User: What is the starting design, and how does it sit on its target?

Model: It is a nanobody against a rhodanese-like domain from Bacillota. The structures and binding outcomes here are all computed, not measured.

Target: MEISIDDFMKLVNPNIIDVRIPQKYNDNHIPGAININANSLLNSPEKYLNPSLTYYIYCQKGTSSKTLAQVLRVKGYQVFNIIGGYEAWILNS

Starting nanobody: QVQLVESGGGLAQAGGSLRLSCAASGRPISSLKMAWFRQPPGKEREFVAAGLKTEGSWYYADSVKGRFTISRDNAKNTVYLQMNSLKPEDTAVYYCAARDKSIRSFSLDIWYWGQGTQVTVSS

The two are predicted to dock like this:
Amino acid sequence: MEISIDDFMKLVNPNIIDVRIPQKYNDNHIPGAININANSLLNSPEKYLNPSLTYYIYCQKGTSSKTLAQVLRVKGYQVFNIIGGYEAWILNS
Amino acid sequence: QVQLVESGGGLAQAGGSLRLSCAASGRPISSLKMAWFRQPPGKEREFVAAGLKTEGSWYYADSVKGRFTISRDNAKNTVYLQMNSLKPEDTAVYYCAARDKSIRSFSLDIWYWGQGTQVTVSS
């Protein structure tokens, strides 16, 4: 499932995961996000995710993270894609 | 209301430079979040650059980072996009966009858009 950037920005203390490469995360990221790259999250989600918690993930444009969120949801995790990714947050923050 | 007028587009050679202007009226640009977008032929509109929350800081798309620079002149109420090391892939209609810094809204129509200026880069 997905969330719009407008609805995302209303959340109180969301669990946010930046799935971009560490260089992009270190350059700039959504405040409060932790960095877990997409391959690590896909291959070993049990290392990072609690299936009882809700997570909001984003990539640069929201396209690859949409696919990742769908796969993680099939695996039993509560994961939302932030529509438009980091670029949407930049434009709306 | 805010009106935005882009200018400075035209024809450039690969490796060349162009400087686009976005003149704003109705509101001071110091009260606006400013951004640039472009639409290449046959493709969807894409993000180019935008102001960050930290004053004087700008975020650039990967495809233009290091080649394009935004600046602004509050006295002229104008934002500039300096485009250096131009490539044929930079060919697009370039749009200036703005919204009120102080308003957060659920509406996607809070952005003001210019009419665009064509940039064509030949090889």

Numbering is sequential along each chain, rather than following an antibody scheme. The binder's Lys33, Phe37, Phe47 and Trp111 gather around Leu91 in the target's last helix, while Lys33 and Arg99 hydrogen-bond to nearby target backbone. Binder Tyr59 rests on target Tyr86 and Ile90 and hydrogen-bonds to Gln60. Framework residues Asp62 and Lys65 form salt bridges with target Lys24 and Asp27.

User: Is mutating the binder with Ala50→Thr and Phe106→Tyr likely to harm binding?

Model: No, it is predicted to help, and this becomes the best design so far. In CDR2, Ala50 only grazes the target, whereas the larger Thr reaches its Leu91. In CDR3, Phe106 brushes target Asp6, whereas Tyr lies against Ile5 and Ala88 and bonds to Asp6 through its backbone. Binder Lys33 loses its bond to target Ser93. Added packing plausibly helps, though neither mutation is isolated.

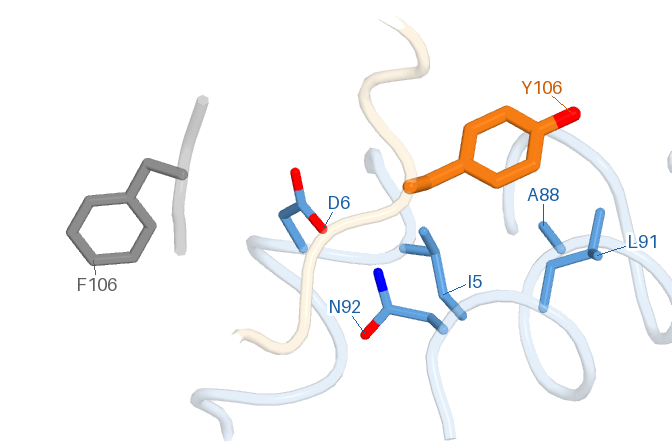
Phe106→Tyr near Ile5, Asp6 and Ala88, the old binder overlaid on the new pose, with the old side chain gray, the new one orange and target residues blue. These views use one predicted model apiece and draw its polar contacts as dashes; the text follows the consensus of the predictions, so the two can differ.

User: Does a variant with Lys33→Tyr and Tyr106→Met bind less or more avidly than the best design so far?

Model: Far less avidly, by prediction, and no reliable pose emerges. Lys33, in CDR1, lays its chain on target Leu91 and bonds to the Ile90 backbone, a combination a rigid ring may not reproduce. Met also gives up Tyr106's aromatic packing.

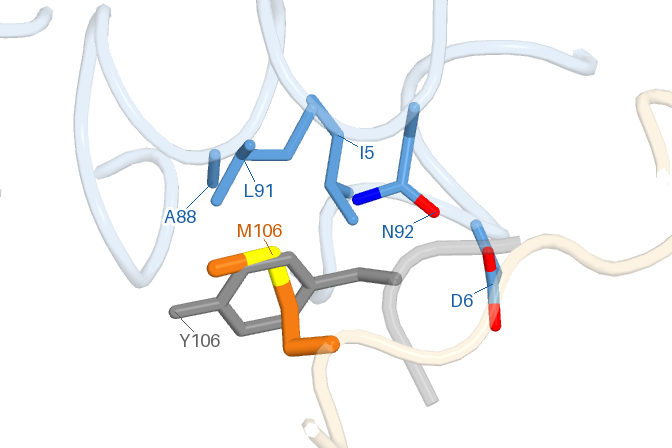
Tyr106→Met near target Ile5, Asp6 and Ala88.

User: Would Thr50→Arg, Tyr106→Met and Ser107→Thr tighten or loosen the grip?

Model: They are expected to loosen it greatly, leaving the pose uncertain. Arg puts a long, charged chain where Thr50 meets the target's hydrophobic Leu91, which seems a poor match. Ser107 only skims target Asp6, and Met106 again shares any blame with other mutations.

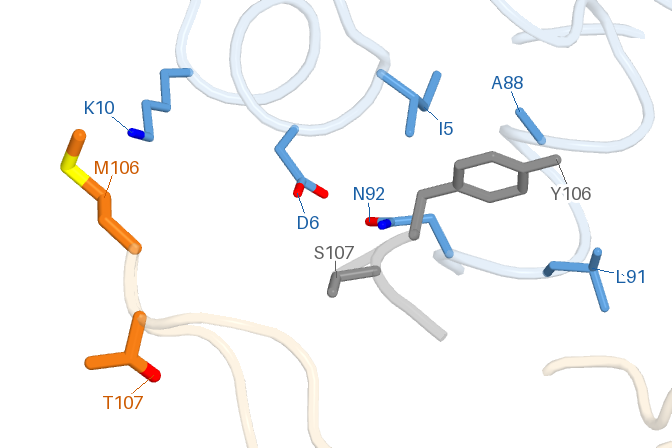
Tyr106→Met and Ser107→Thr overlaid on the earlier pose, near target Ile5, Asp6 and Lys10.

User: Imagine the best design so far with Ser105→His, Tyr106→Trp and Trp111→Val. How would its affinity compare?

Model: Predicted affinity is lower, with no trustworthy pose. Ser105 hydrogen-bonds to target Asp6 and, through its backbone, Asn92. Two bulkier side chains may crowd this stretch of CDR3, while Val removes a ring at the edge of target Leu91.

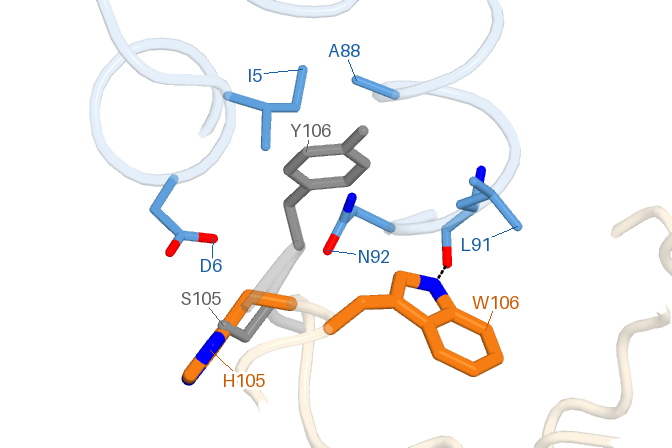
Tyr106→Trp and Ser105→His near target Asp6, Ala88 and Asn92.

User: Are Thr50→Ile, Arg104→Trp and Ser105→Gly likely to be harmful?

Model: Yes, the prediction is much worse, and the binder finds no convincing placement. Gly lacks the hydroxyl Ser105 offers target Asp6. Trp replaces a flexible, charged residue lightly touching target Asp6, Met9 and Asn92, and Ile adds bulk against Leu91. Any could contribute.

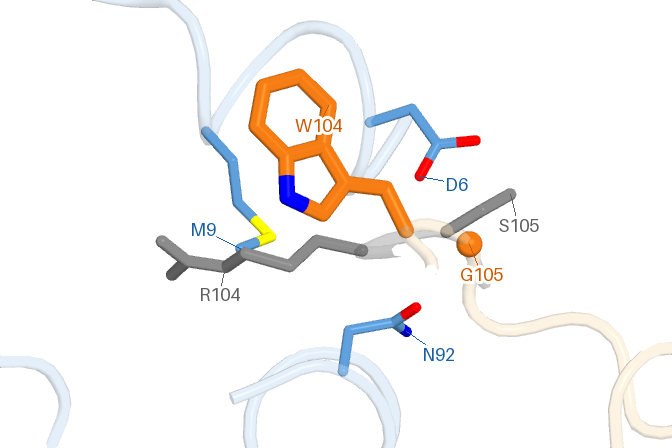
Arg104→Trp and Ser105→Gly near target Asp6, Met9 and Asn92.

User: Is binding less or more avid with Thr50→Leu, Tyr59→Val and Arg104→Asn?

Model: Much less avid in the model, which settles on no pose. Val can supply neither Tyr59's hydrogen bond to target Gln60 nor its broad face against Tyr86 and Ile90. Leu may overfill the space beside target Leu91, and Asn removes a positive charge near Asp6.

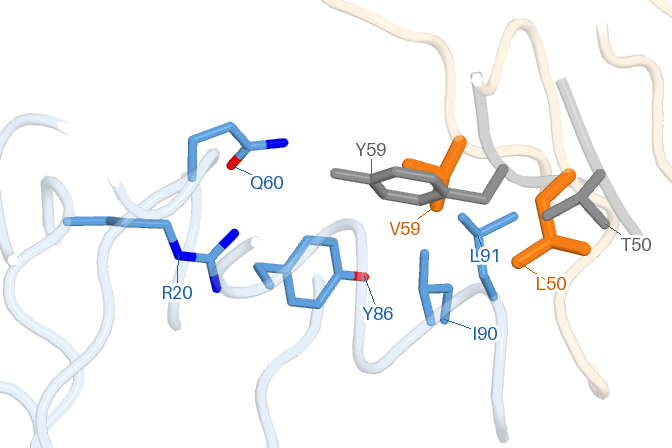
Tyr59→Val and Thr50→Leu near target Gln60, Tyr86, Ile90 and Leu91.

User: What would Lys33→Ile and Leu52→Phe do to the grip?

Model: Loosen it sharply, the prediction says, with no dependable pose. Ile is hydrophobic enough for target Leu91 but has no amine to bond to the Ile90 backbone. Leu52, in CDR2, already touches that Ile90, so Phe may be too large.

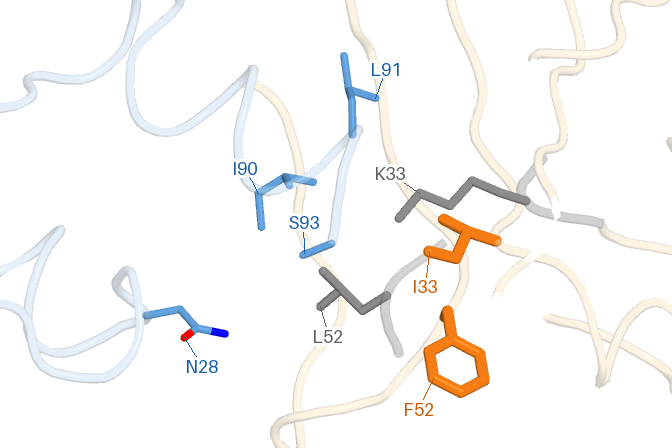
Leu52→Phe and Lys33→Ile near target Ile90, Leu91 and Ser93.

User: Suppose CDR3 carries Ser102→Thr, Ser105→Thr and Ser107→Asn. How does affinity compare?

Model: It is predicted to be higher, making this the best design so far. Thr105 keeps the backbone bond to target Asn92 but loses the bond to Asp6, and neither Thr102 nor Asn107 holds a steady contact. These contacts don't explain the gain. Binder Tyr106 now lies against target Gly84, Glu87, Ala88 and Leu91 and hydrogen-bonds to Glu87, so the loop may have resettled.

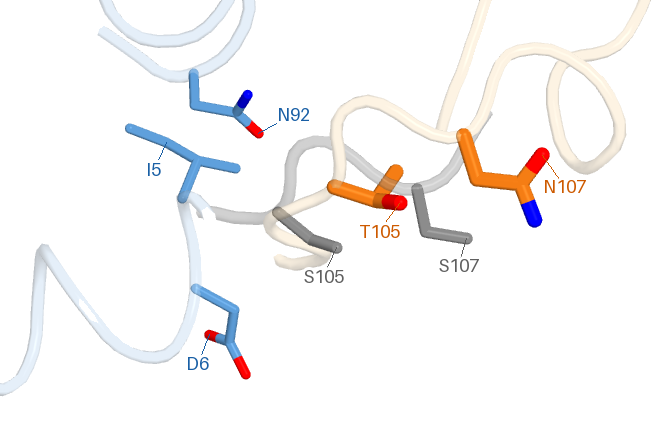
Ser105→Thr and Ser107→Asn near target Ile5, Asp6 and Asn92.

User: Are Thr105→His and Tyr106→Trp likely to hurt binding?

Model: Yes, a large loss is predicted, and the pose is unresolved. Trp lacks the hydroxyl Tyr106 can offer target Glu87, and His adds a ring where Thr105 bonds to Asn92. The pair fares poorly here even with binder Trp111 intact, which suggests crowding.

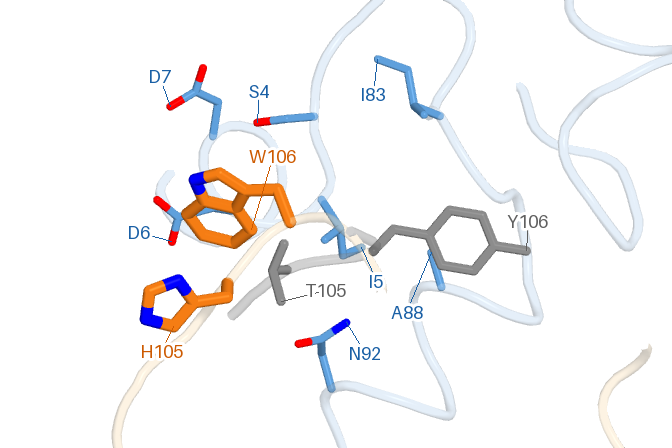
Tyr106→Trp and Thr105→His overlaid on the earlier pose, near target Asp6, Ala88 and Asn92.

User: Would Thr105→Ser with Tyr106→Phe bind less or more avidly?

Model: Less avidly, as modelled. Ser105 regains the bond to target Asp6 and keeps the one to Asn92. Phe106 lies against target Ile5 and Ala88 with a backbone bond to Asn92, but loses Tyr's bond to Glu87 and its packing on Gly84, Glu87 and Leu91. Those losses may outweigh the new bonds.

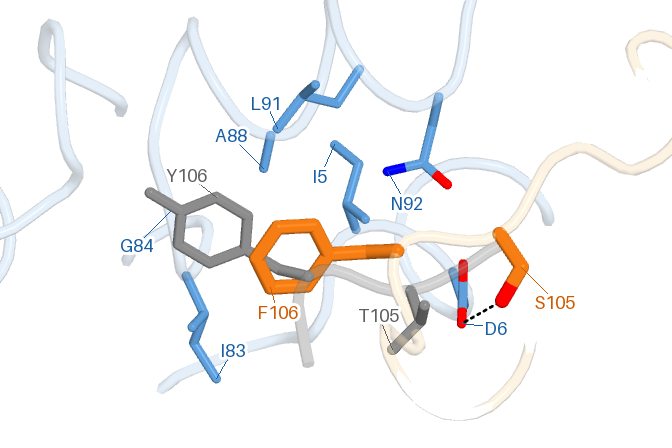
Tyr106→Phe and Thr105→Ser near target Ile5, Asp6, Ala88 and Asn92.

User: Would Lys53→Leu, Tyr106→Ala and Asp109→Ser tighten or loosen the grip?

Model: They are predicted to tighten it greatly, giving a new best design so far. Ala106 trades the Glu87 bond for a backbone bond to target Asp6 and nestles against Ala88, Leu91 and Asn92. A methyl group may let the loop sit closer than a ring does.

In CDR2, Leu53 loses Lys's backbone bond and most of its contact with target Ser93, while Ser109, like Asp, has no steady contact. Binder Arg99 gains a bond to the Ser93 backbone, and Thr105 loses its bond to Asn92. The three mutations share the credit.

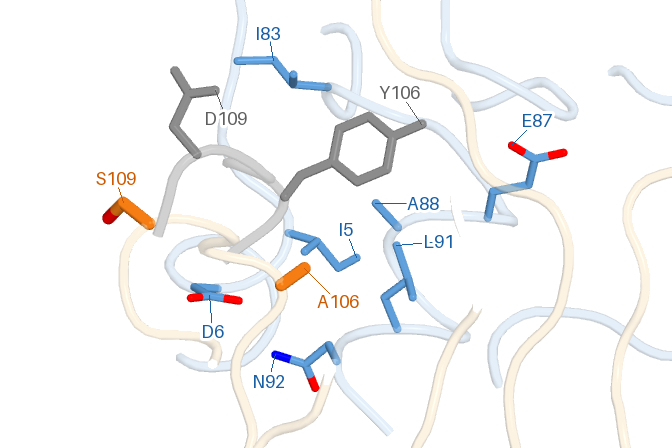
Tyr106→Ala and Asp109→Ser near target Asp6, Ala88, Leu91 and Asn92.

User: Picture that design with Thr50→Ala and Ile110→Leu. How does its affinity compare?

Model: Computed affinity is higher, so both mutations carry forward into the best design so far. Ala50 gives up Thr's packing on target Leu91, and CDR3 position 110 has no steady contact either way. However, binder Lys33 and Leu53 now rest on target Ser93, hinting at a small shift in seating. Thr50's extra contact appears dispensable.

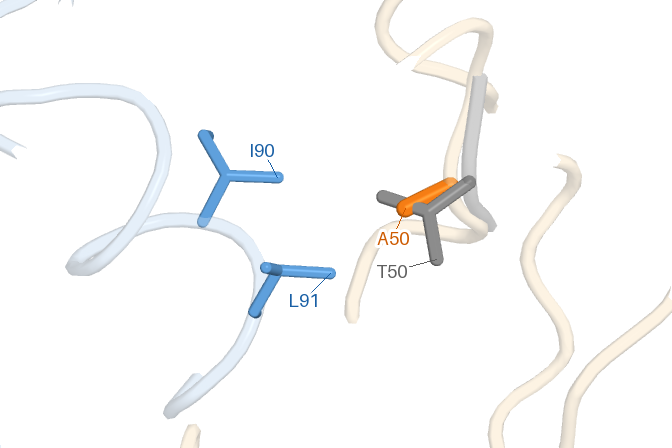
Thr50→Ala beside target Ile90 and Leu91.

User: Are Leu52→Gly, Tyr59→Lys and Thr105→Ser likely to be harmful?

Model: Yes, binding is predicted to weaken. Lys59 still touches target Ile90 but loses the Gln60 bond and Tyr86 packing, and Gly52 loses Leu's light touch on Ile90. Position 105 now bonds to target Asp6 as either Thr or Ser, so the CDR2 mutations are the likelier cause.

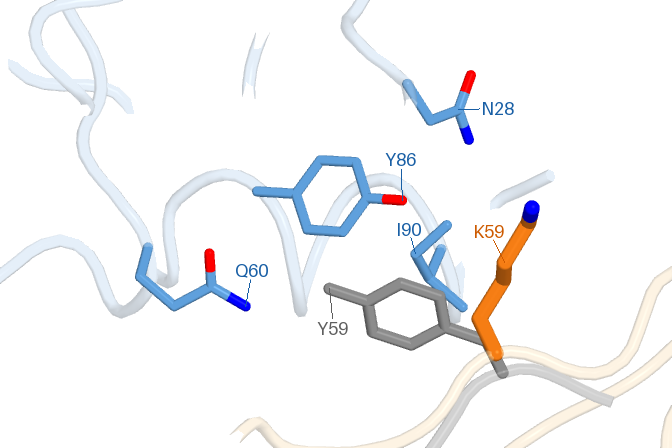
Tyr59→Lys near target Gln60, Tyr86 and Ile90.

User: Is a variant with Thr105→Ser and Leu110→Pro a less or more avid binder?

Model: Far less avid, by prediction, with no credible pose. Ser can make Thr105's bond to target Asp6, so suspicion falls on Pro110. Although Leu110 has no steady target contact, proline restricts the backbone and could distort CDR3.

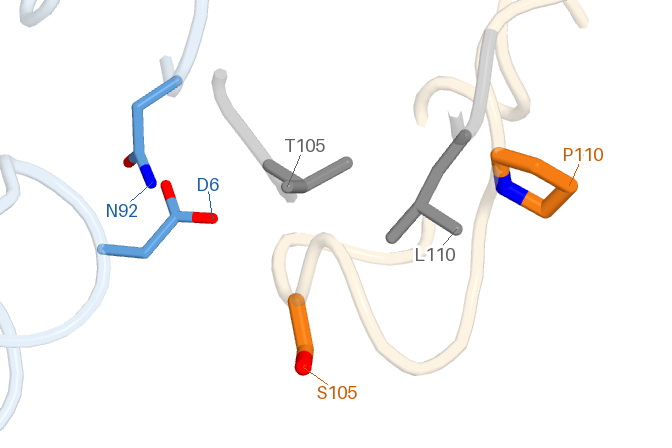
Thr105→Ser and Leu110→Pro overlaid on the earlier pose, near target Asp6 and Asn92.

User: How would Leu52→Ile, Tyr59→Pro and Arg104→Glu change the grip?

Model: They are expected to loosen it severely, and the pose is in doubt. Pro removes Tyr59's ring and hydroxyl and may disrupt its strand. Glu replaces Arg104, which now lies against target Asn92, with a negative charge near Asp6. Ile52 is a milder change beside target Ile90.

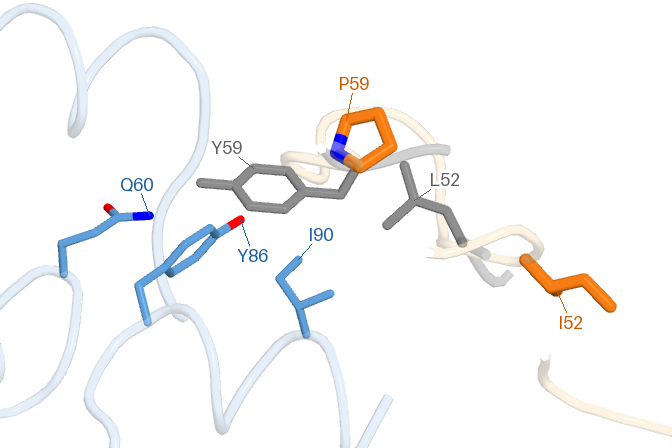
Tyr59→Pro and Leu52→Ile overlaid on the earlier pose, near target Gln60, Tyr86 and Ile90.

User: Imagine Leu52→Phe, Tyr59→Pro and Arg104→Thr instead. How would affinity compare with the best design so far?

Model: Predicted affinity is far lower, again without a reliable pose. Thr adds no negative charge, so repulsion cannot explain both results. Losing Tyr59's contacts is a plausible shared cause, though both variants also replace Leu52 and Arg104.

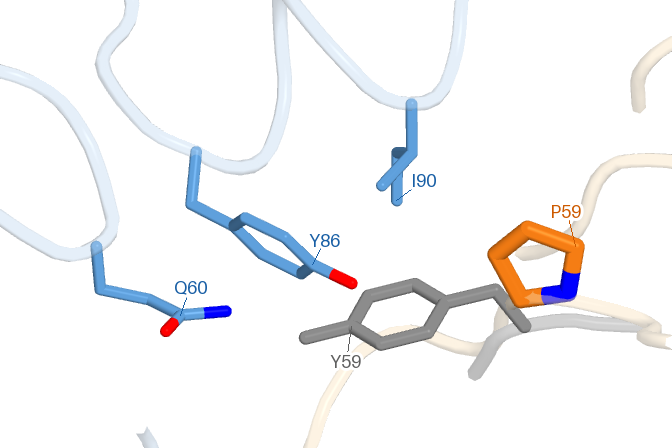
Tyr59→Pro near target Gln60, Tyr86 and Ile90.

User: Are Ser31→Ala, Thr102→Ser and Ala106→Tyr likely to harm binding?

Model: Yes, a large loss is predicted. Positions 31, in CDR1, and 102 have no steady contact before or after. Tyr106 keeps the backbone bond to target Asp6 and packing on Ala88 and Leu91, but swaps Asn92 for Ile5. Binder Lys33 loses its packing on target Ser93, while Lys65 regains its salt bridge with Asp27. The ring may shift the binder from its preferred seat, consistent with the earlier gain when Ala came in.

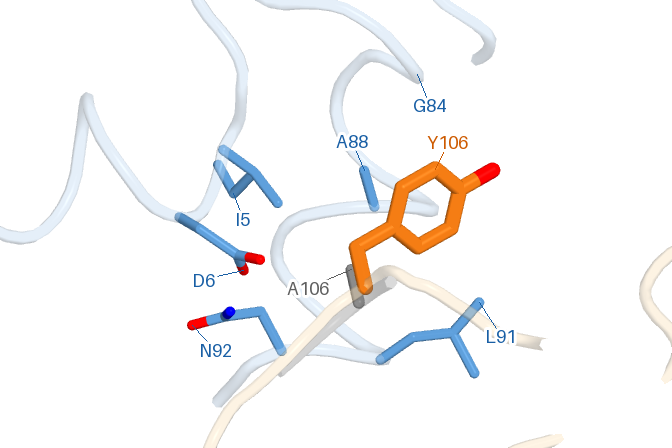
Ala106→Tyr near target Ile5, Asp6, Ala88, Leu91 and Asn92.

User: Which design comes out best overall?

Model: The variant made with Thr50→Ala and Ile110→Leu. It has a confidently modelled interface and is predicted to bind far better than the start. Its net mutations are Lys53→Leu, Ser102→Thr, Ser105→Thr, Phe106→Ala, Ser107→Asn, Asp109→Ser and Ile110→Leu.

Final nanobody: QVQLVESGGGLAQAGGSLRLSCAASGRPISSLKMAWFRQPPGKEREFVAAGLLTEGSWYYADSVKGRFTISRDNAKNTVYLQMNSLKPEDTAVYYCAARDKTIRTANLSLWYWGQGTQVTVSS

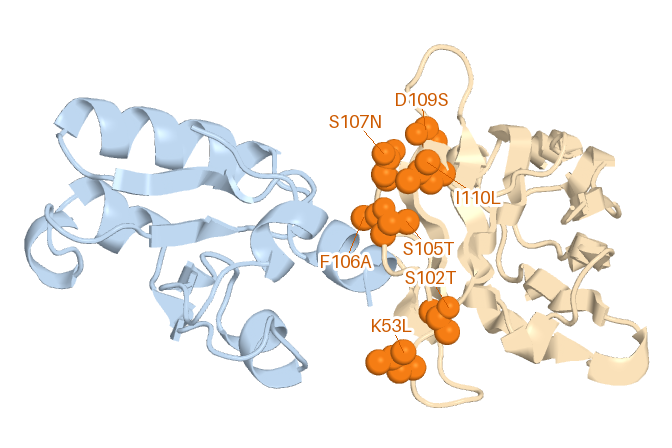
The final complex, with the target pale blue, the binder pale orange and side chains that differ from the start as orange spheres.

User: What does this target want from a binder?

Model: The predictions favor surrounding target Leu91 with hydrophobic side chains, here binder Phe37, Phe47 and Trp111, while the long, basic Lys33 and Arg99 bond to the target backbone from Ile90 to Ser93. Binder position 59 suits Tyr, with a ring for target Tyr86 and Ile90 and a hydroxyl for Gln60. Binder Asp62 complements target Lys24.

In CDR3, they favor Arg104 against target Asn92, a small hydroxyl side chain at 105 for Asp6, and Ala106 against Ala88, Leu91 and Asn92. They disfavor anything larger than Thr at binder position 50, His105 with Trp106, proline at 59 or 110, and replacing Lys33 or Tyr59. Because every variant combines mutations, each single-position preference remains an inference.